The target was a bacterial DUF4440 domain-containing protein.

Target sequence: MSPEEQLLRLEKEFAEAVVKNDPEAIARFVADDWIIIDADGGIVDKVRFLTVVKSHDLTHEIMESDDIRVRVYGDSAVVTTLTRTKGKFMRQDFSTQERSTDFFVKVDGRWQCVLTQLTRFAK

Starting antibody Fv, numbered sequentially along each chain: VH: QVQLVQSGAEVKKPGASVKVSCKAFGYTSTNSNAHWVRQAPGQGLEWVGWINIENGQTNYAQKFQGRVTMTRDTSISTAYMELSRLRSDDTAVYYCARSPFRRFEPNPMKYWGQGTMVTVSS VL: DIQMTQSPSSVSASVGDRVTIACRASQSVGEDVNWYQQRPGKAPQLLIYASSKLASGVPSRFSGSGSGTDFTLTINSLQPEDFATYYCQQIDSVPWTFGGGTKLEIK

Co-folded model of the target and the binder:
């Protein structure tokens, strides 16, 4: 399986883990120092993200990816998607459409996401 | 910068309703919550509830369920709070406040209006 | 509902003093505690969010700490403009609740 095919599979499995609201499955795709830069410029680390999933403060019912582009540079990769989500945070519904950029590094034969940047796509 | 400007003071009789407005200036995003917080004379702060500006969802403190209605009009950047069946103990300054909505972290009430005094007396 | 118990209810201090205000939640709220300053006749202003993070424009003499149930606001080297009422607030769960306030008065 090529690096490109591996990363495409990882993005799909990550989205499935998010919709299942399964913090252990989510944790397998991201490095210990993973951060999200959200569409408003806030930084959320792995511990915080997993905490709100575990508490059910954050749930997703839809995470659909389109226009997936993979670029591999040795043991690094960039994956961009157009992602639609629906879910709840602290009992408030959200519905988003965003460009997601994921940076991956390969360590000991495993791809791990180290950074997710979210960019608001016009509504 | 961001300003929240509230409607003027109101004097009401028991049993009436009051509707307070809160207009945002310099705030370009609808991705936020508008909160209402009241303060009776000489007393502390009491959270009444919020409305999500983007989707209109509301959440009210149980004490106000059935008497409070929060609405918004995004075309004029204005949030409203209506309190019905007024009692003398509803006499308070009513503040609006805004917090950004971020789906990963709760956000504090960063921007506050000047307050609207509502006096309920017979 | 989560009760926020604030102590003391008032404190007298002099310019230059260090003051510590406590806030205790009736159940764990993580780090989801904010602190507000309210000067007489004015709307509240955000000082501290997420237990310990300074809001923009707030002087560094203000600091916050705590997690779970016990939280503090510390003001180092009081200035004349710091004489006000201070409120903690939890935003972990609805309804969002405030402490009863601490009035800081000039001695």
């Amino acid at each position: 399986m090529s690096p490109e095919e591996q990363l495409l599979r990882l993005e799909k499995e990550f989205a499935e883990a998010v919709v299942k609201n399964d913090p252990e499955a989510i944790a397998r795709f991201v490095a210990d120092d993973w951060i999200i830069i959200d569409a408003d410029g806030g930084i959320v680390d792995k511990v915080r993200f997993l905490t709100v999933v575990k508490s059910h403060d954050l749930t997703h019912e839809i995470m659909e990816s389109d226009d997936i582009r993979v670029r591999v540079y040795g043991d690094s990769a960039v994956v961009t998607t157009l992602t639609r989500t629906k879910g709840k945070f602290m009992r408030q519904d959200f519905s988003t459409q965003e460009r997601s950029t994921d940076f991956f590094v390969k360590v000991d034969g495993r791809w791990q996401c180290v950074l997710t940047q979210l960019t608001r796509f016009a509504k | 910068q961001v300003q929240l400007v509230q409607s003027g003071a109101e004097v009401k009789k028991p049993g009436a309703s009051v509707k307070v407005s809160c207009k945002a200036f310099g705030y370009t995003s609808t991705n936020s919550n508008a909160h209402w917080v009241r303060q009776a004379p000489g007393q502390g702060l009491e959270w009444v509830g919020w409305i999500n500006i983007e989707n209109g969802q509301t959440n009210y403190a149980q004490k106000f369920q059935g008497r409070v209605t929060m609405t918004r009009d995004t075309s004029i950047s204005t949030a409203y709070m209506e309190l019905s069946r007024l009692r003398s103990d509803d006499t308070a300054v009513y503040y609006c406040a805004r917090s950004p909505f971020r789906r990963f972290e709760p956000n504090p009430m960063k921007y506050w209006g000047q307050g609207t005094m509502v006096t309920v007396s017979s | 509902d989560i009760q926020m118990t604030q102590s003391p209810s008032s404190v007298s201090a002099s310019v230059g003093d260090r003051v510590t205000i406590a806030c205790r939640a009736s159940q764990s709220v993580g780090e989801d505690v904010n602190w507000y300053q309210q000067r007489p006749g004015k709307a509240p202003q955000l000082l501290i969010y997420a237990s310990s993070k300074l809001a923009s424009g707030v002087p560094s003499r203000f600091s916050g700490s705590g997690s779970g149930t016990d939280f503090t606001l510390t003001i180092n080297s009081l200035q004349p403009e710091d004489f006000a009422t201070y409120y903690c607030q939890q935003i972990d769960s609805v309804p969002w609740t405030f402490g009863g306030g601490t009035k800081l008065e000039i001695k």

All structures and effects on binding described here were computed, not measured.

## Round 1: VH F104Y

VH F104Y, in CDR-H3, was predicted to leave binding about the same, so the starting design remained the parent. VH F104 lay against a largely hydrophobic patch formed by target I36, D38, V44, F49, L58 and L118, and its backbone hydrogen-bonded to target R48. Tyrosine kept all of this except the L118 contact. The patch apparently accepted either ring, with nothing gained from the hydroxyl.

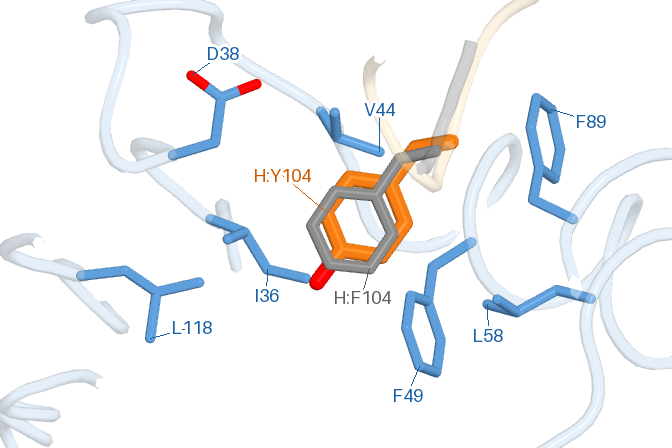
VH F104Y, with the old side chain in gray, the new one in orange and target I36, D38, V44, F49, L58, F89 and L118 in blue. Here and below, any dashes link polar atoms that lie close in one sampled model; a bond that most other predictions lack is treated as absent in the text.

## Round 2: VH R102I

VH R102I, also in CDR-H3, was computed to be highly unfavorable and was dropped. The arginine had formed a salt bridge with target D38, which a neutral, branched isoleucine cannot do. Losing that charge pair was a plausible cause, but the mutant could not be placed reliably on the target, so its contacts were unknown.

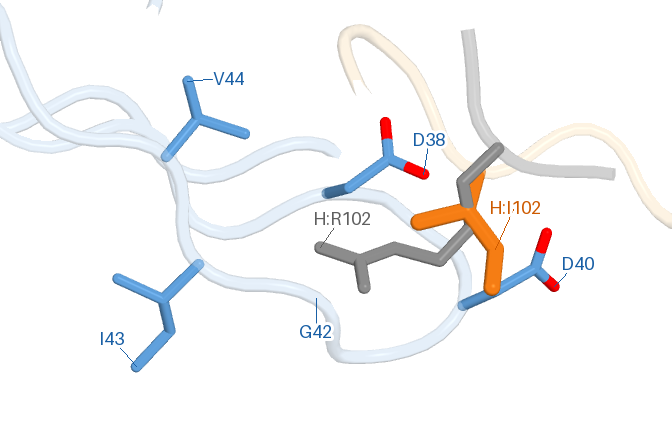
VH R102I, shown with target D38, D40, G42, I43 and V44.

## Round 3: VH Q57D

The CDR-H2 mutation VH Q57D was predicted to weaken binding greatly, and the parent was kept. Glutamine had rested against target D93, hydrogen-bonding to both its backbone and its side chain. The mutant gave no dependable model of the complex. Aspartate is shorter, lacks the amide's donor group and would probably be repelled by target D93.

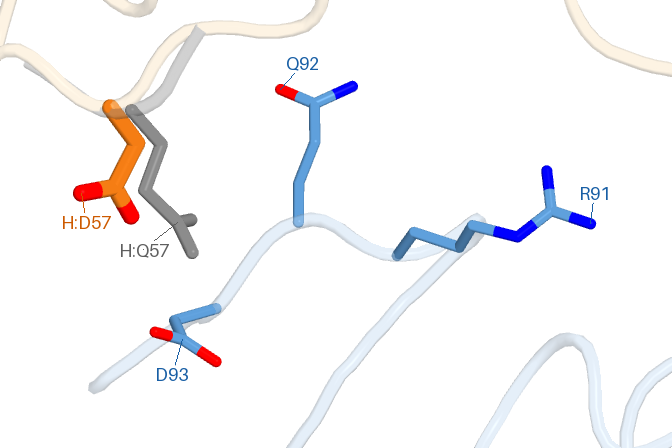
VH Q57D laid onto the parent's pose, with target R91, Q92 and D93.

## Round 4: VL V94L

With VL V94L in CDR-L3, the antibody was predicted to bind far better, and this variant became the parent. Valine had only grazed target R91, whereas leucine packed against M90 in the same target loop. Its extra carbon probably supplied the reach for a hydrophobic contact with the methionine. The gain came despite the loss of the backbone hydrogen bond from VH F104 to target R48.

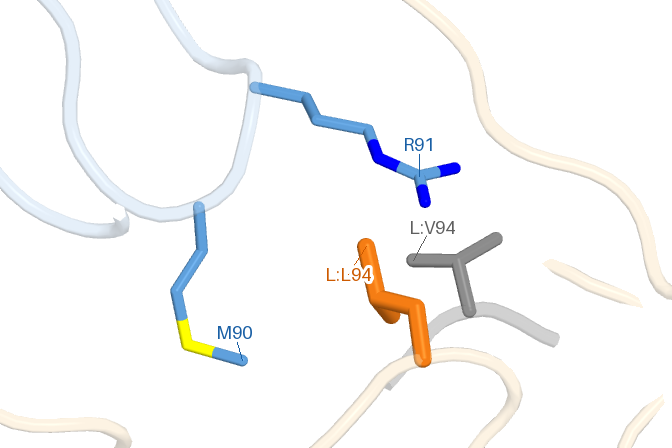
VL V94L beside target M90 and R91.

## Round 5: VH Q57D

Tried again on the parent carrying VL L94, VH Q57D was still computed to be strongly unfavorable and was discarded. The glutamine had the same packing and hydrogen bonds with target D93 as before, and the mutant's placement was again uncertain. The improvement in VL evidently could not offset putting an acid opposite an acid.

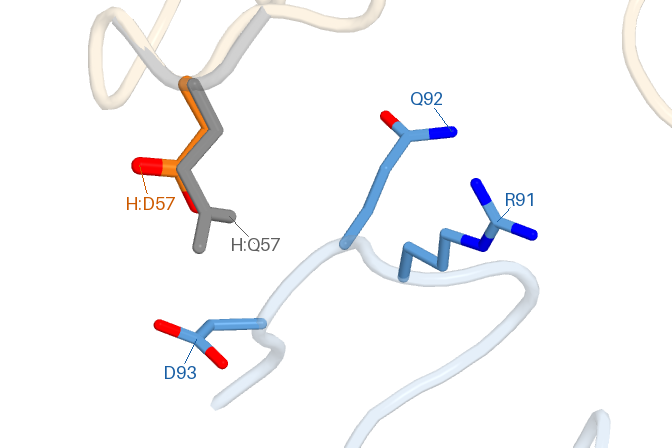
VH Q57D superimposed on the parent's pose, near target R91, Q92 and D93.

## Round 6: VL S52D

VL S52D, in CDR-L2, was predicted to weaken binding sharply and was not kept. Neither residue touched the target consistently, so local contacts did not explain the result.

Elsewhere, VH W50 came away from target Q92, and hydrogen bonds were lost from VH N55 to the target D93 backbone and from VH Q57 to its side chain. New contacts linked VH Q57 and VL L94 to target R91, and VH R103 to target T96. The added charge may have shifted the fit indirectly.

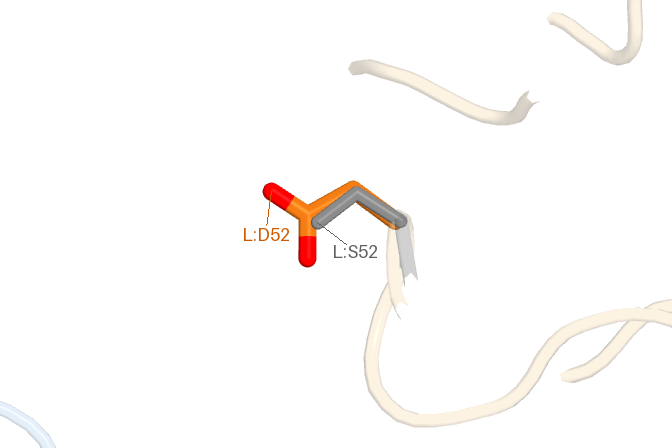
VL S52D, with the parent laid onto the new pose and no target residue near enough to draw.

## Round 7: VL D32Q

The variant with VL D32Q in CDR-L1 was predicted to bind much worse, so the aspartate stayed. VL D32 had formed a salt bridge with target R48. Glutamine instead hydrogen-bonded to target D57 and lay against target M90, while VH R103 traded packing for a hydrogen bond at target T96. These new contacts seemed a poor exchange for the charge pair.

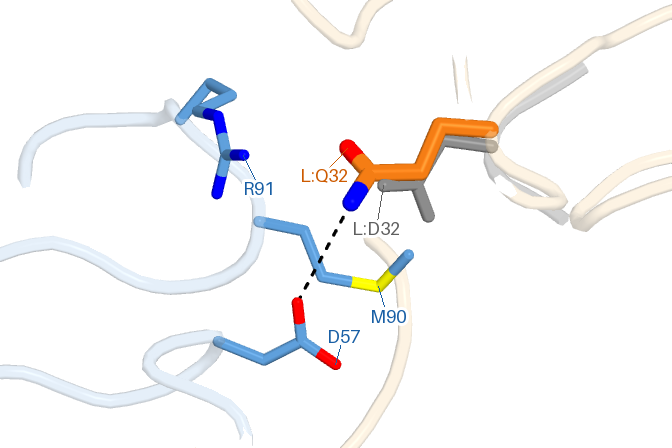
VL D32Q, with the parent laid onto the new pose, alongside target D57, M90 and R91.

## Round 8: VL E31F

VL E31F, at the adjacent CDR-L1 position, was computed to be neutral and was not adopted. Neither glutamate nor phenylalanine made lasting contact with the target. That probably explained why replacing an acid with a large aromatic ring mattered so little.

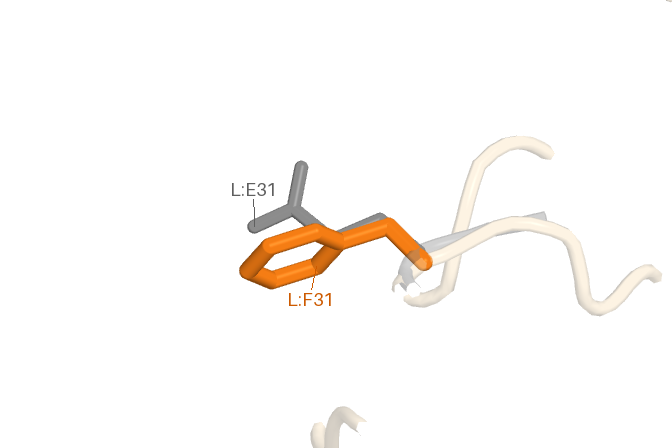
VL E31F, with no target residue close enough to be shown.

## Round 9: VH P106W

In CDR-H3, VH P106W was computed to be very unfavorable and was rejected. Proline had nestled against target F89 and M90, but tryptophan lay against target R48 instead. VH F104 lost contact with target D38 and L118, and VH N55 lost its hydrogen bond to the target D93 backbone.

VH R102 gained packing and a salt bridge with target D40, and the VH F104 backbone bond to target R48 returned, but these did not compensate. The bulky indole probably could not fit where proline had, and the loop may also have missed proline's rigidity.

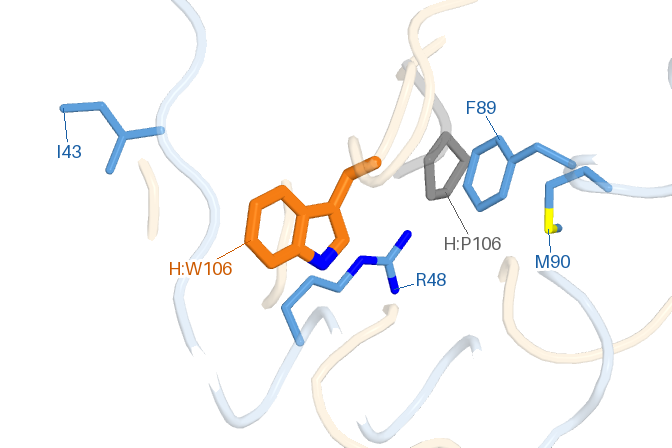
VH P106W among target I43, R48, F89 and M90.

## Round 10: VL S93V

VL S93V, in CDR-L3, was predicted to weaken binding, and the parent stood. Serine had just brushed target M90, and valine made no stable contact. VL L94 gained packing against target R91, and the VH F104 backbone bond to target R48 reappeared. These changes offered no clear explanation for the decline.

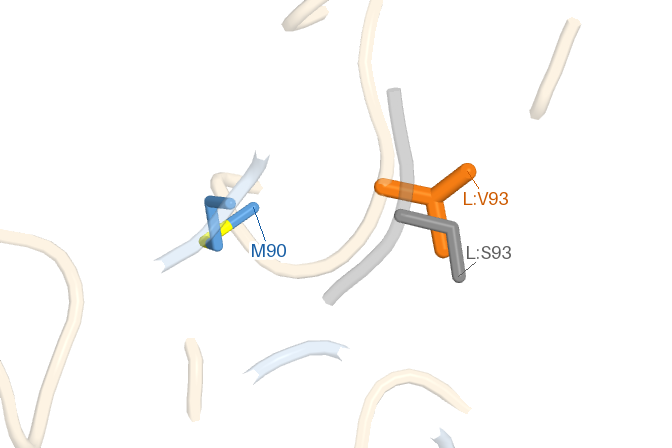
VL S93V, shown with target M90.

## Round 11: VH R103N

The CDR-H3 variant VH R103N was predicted to bind far worse and was set aside. Arginine had stretched across target strand residues F94 and T96 to form a salt bridge with target E98. Asparagine kept only the contact with F94, which VH F101 now also touched. A short, neutral side chain presumably lacked both the reach and the charge for this site.

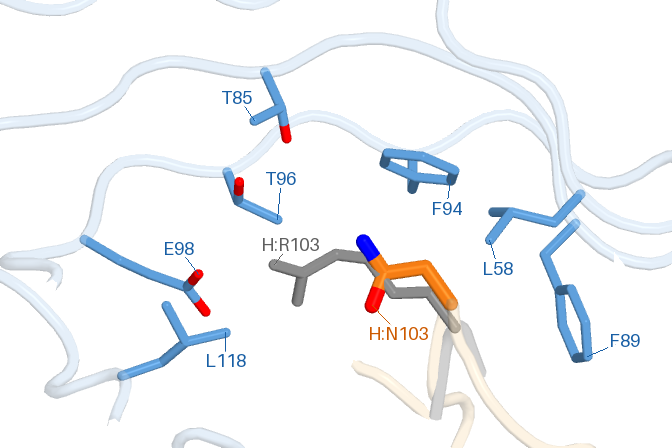
VH R103N with target L58, T85, F89, F94, T96, E98 and L118.

## Round 12: VH W50N

VH W50N, in CDR-H2, was predicted to weaken binding substantially and was not carried forward. Tryptophan had packed against target Q92, whereas asparagine had no persistent partner on the target. The broad ring likely provided a surface that a small amide could not. The VH F104 backbone bond to target R48 returned here too, without rescuing the variant.

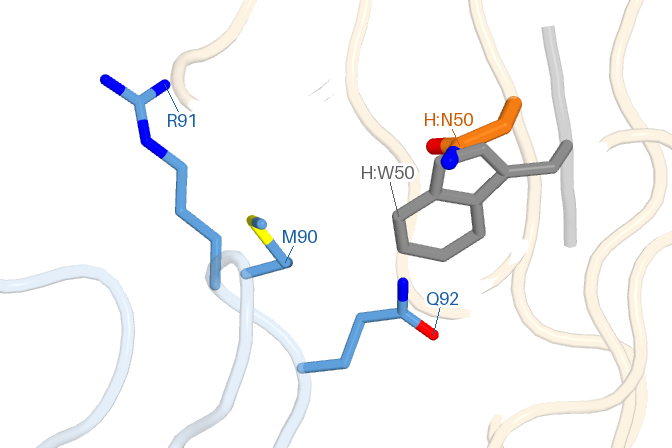
VH W50N near target M90, R91 and Q92.

## Round 13: VH N31R

VH N31R, in CDR-H1, was computed to be favorable and joined VL V94L in the new parent. Asparagine had not engaged the target steadily. Arginine formed a salt bridge with target D40 and packed against target R120, and VH R102 also settled against D40. The longer side chain thus recruited an unused position, and its contacts apparently outweighed any repulsion from the nearby positive charge of target R120.

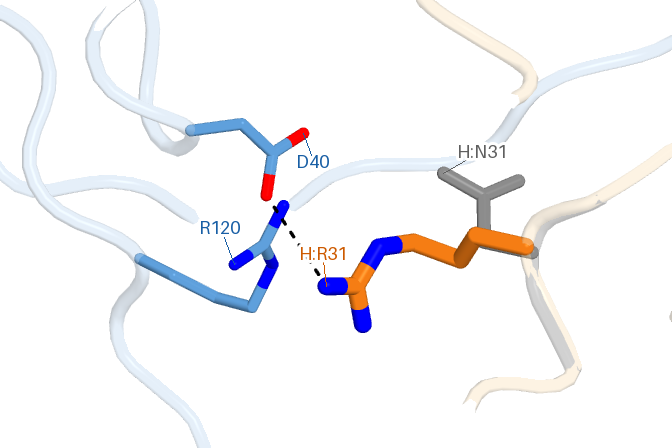
VH N31R beside target D40 and R120.

## Round 14: VH R103K

VH R103K was computed to be strongly unfavorable, so arginine remained. Lysine preserved the salt bridge with target E98 and the packing against F94, and added a hydrogen bond to target T85, but it lost contact with target T96. Asparagine had lost that contact too. Together, these mutations suggested that charge alone was insufficient, and that arginine's length and flat guanidinium group mattered.

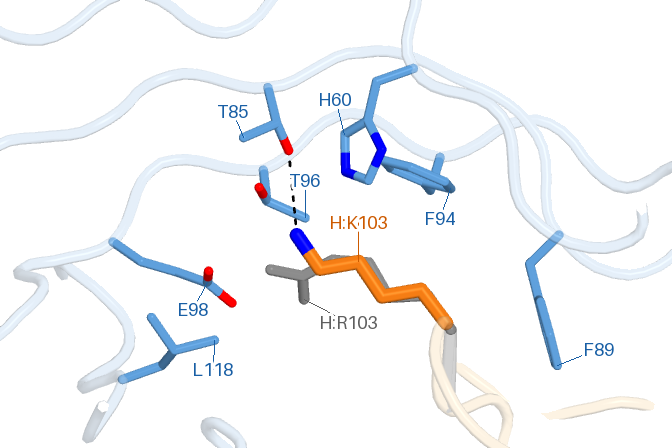
VH R103K with target H60, T85, F89, F94, T96, E98 and L118.

## Round 15: VL E31F

Repeated on the parent carrying VH R31, VL E31F was predicted to bind about as well as that parent and was again left out. The position still made no regular target contact with either side chain. VH R102 stopped packing against target D40, at no evident cost.

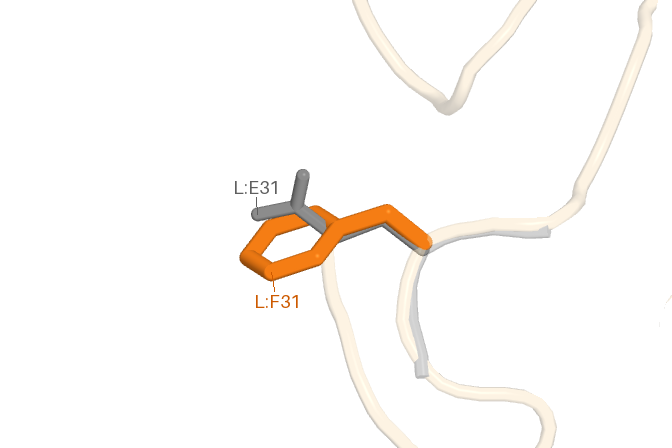
VL E31F, with no target residue within drawing range.

## Round 16: VL V33L

The CDR-L1 mutation VL V33L was predicted neither to strengthen nor to weaken binding appreciably, and the parent was unchanged. Neither residue held a contact with the target, and VH R102 again lost its packing against target D40. The same substitution had helped at VL position 94, probably because the added length there had a target side chain to meet.

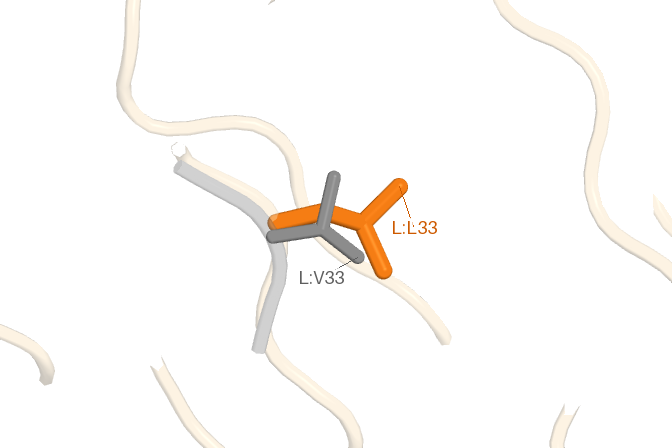
VL V33L, with no target residue near enough to appear.

## Round 17: VH F101L

With VH F101L in CDR-H3, the antibody was predicted to bind much worse, and the mutation was dropped. Phenylalanine had touched both target F89 and Q92, but leucine reached only Q92. Contacts also disappeared between VH N55 and target D93, VH R102 and target D40, and VH R103 and target T96, while VL D32 came near the like-charged target D57. The aromatic pairing with target F89 may have helped seat the surrounding loops.

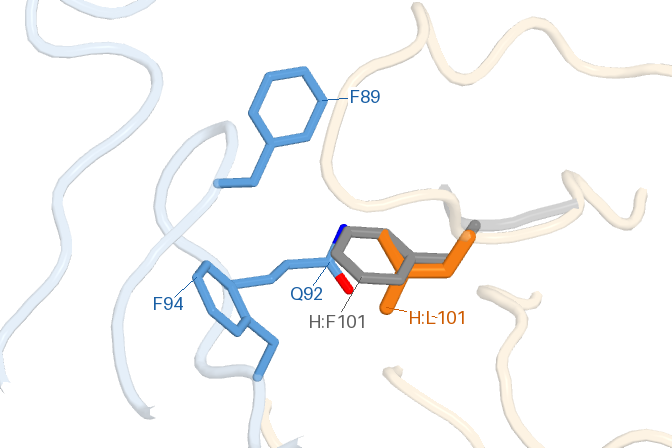
VH F101L beside target F89, Q92 and F94.

## The final design and what the target favored

The best design carried VL V94L and VH N31R. It was predicted to bind far better than the starting antibody, and its interface was modelled with confidence.

Final sequence: VH: QVQLVQSGAEVKKPGASVKVSCKAFGYTSTRSNAHWVRQAPGQGLEWVGWINIENGQTNYAQKFQGRVTMTRDTSISTAYMELSRLRSDDTAVYYCARSPFRRFEPNPMKYWGQGTMVTVSS VL: DIQMTQSPSSVSASVGDRVTIACRASQSVGEDVNWYQQRPGKAPQLLIYASSKLASGVPSRFSGSGSGTDFTLTINSLQPEDFATYYCQQIDSLPWTFGGGTKLEIK

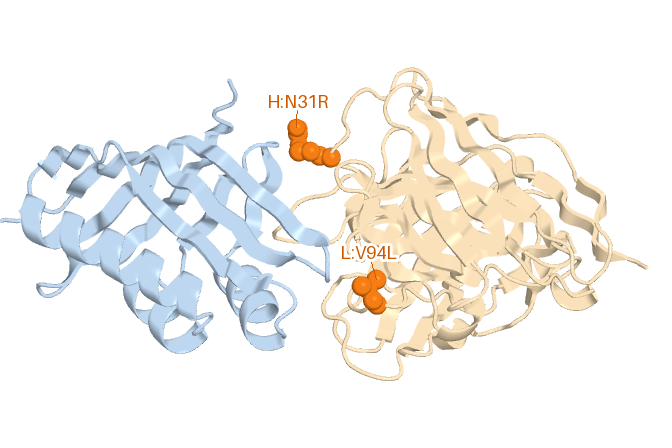
The final complex, with the target in pale blue, the antibody in pale orange and the side chains from VH N31R and VL V94L as orange spheres.

The predictions favored a CDR-H3 that combined rings with arginines. This meant phenylalanine or tyrosine at VH 104 for the hydrophobic patch around target V44 and F49, and phenylalanine at VH 101 and compact proline at VH 106 against target F89. VH R103 spanned target F94, T96 and E98, while VH R102 paired with an acid, target D38 at the start and D40 at the end.

Around that core, the target stretch from M90 to D93 was best matched by hydrophobic reach at VL L94, a broad ring at VH W50 and a neutral hydrogen-bonding amide at VH Q57. Complementary charges were favored at VH R31, facing target D40, and at VL D32, facing target R48.

The predictions argued against removing these salt bridges, substituting even lysine at VH 103, shrinking VH W50 or F101, or putting tryptophan at VH 106. They also disfavored aspartate at VH 57 and, for less clear reasons, aspartate at VL 52 and valine at VL 93. The mutations at VL 31 and 33, which formed no steady contacts, brought no predicted benefit. Both gains came from lengthening a side chain that had made little or no contact until it met a chemically suitable partner.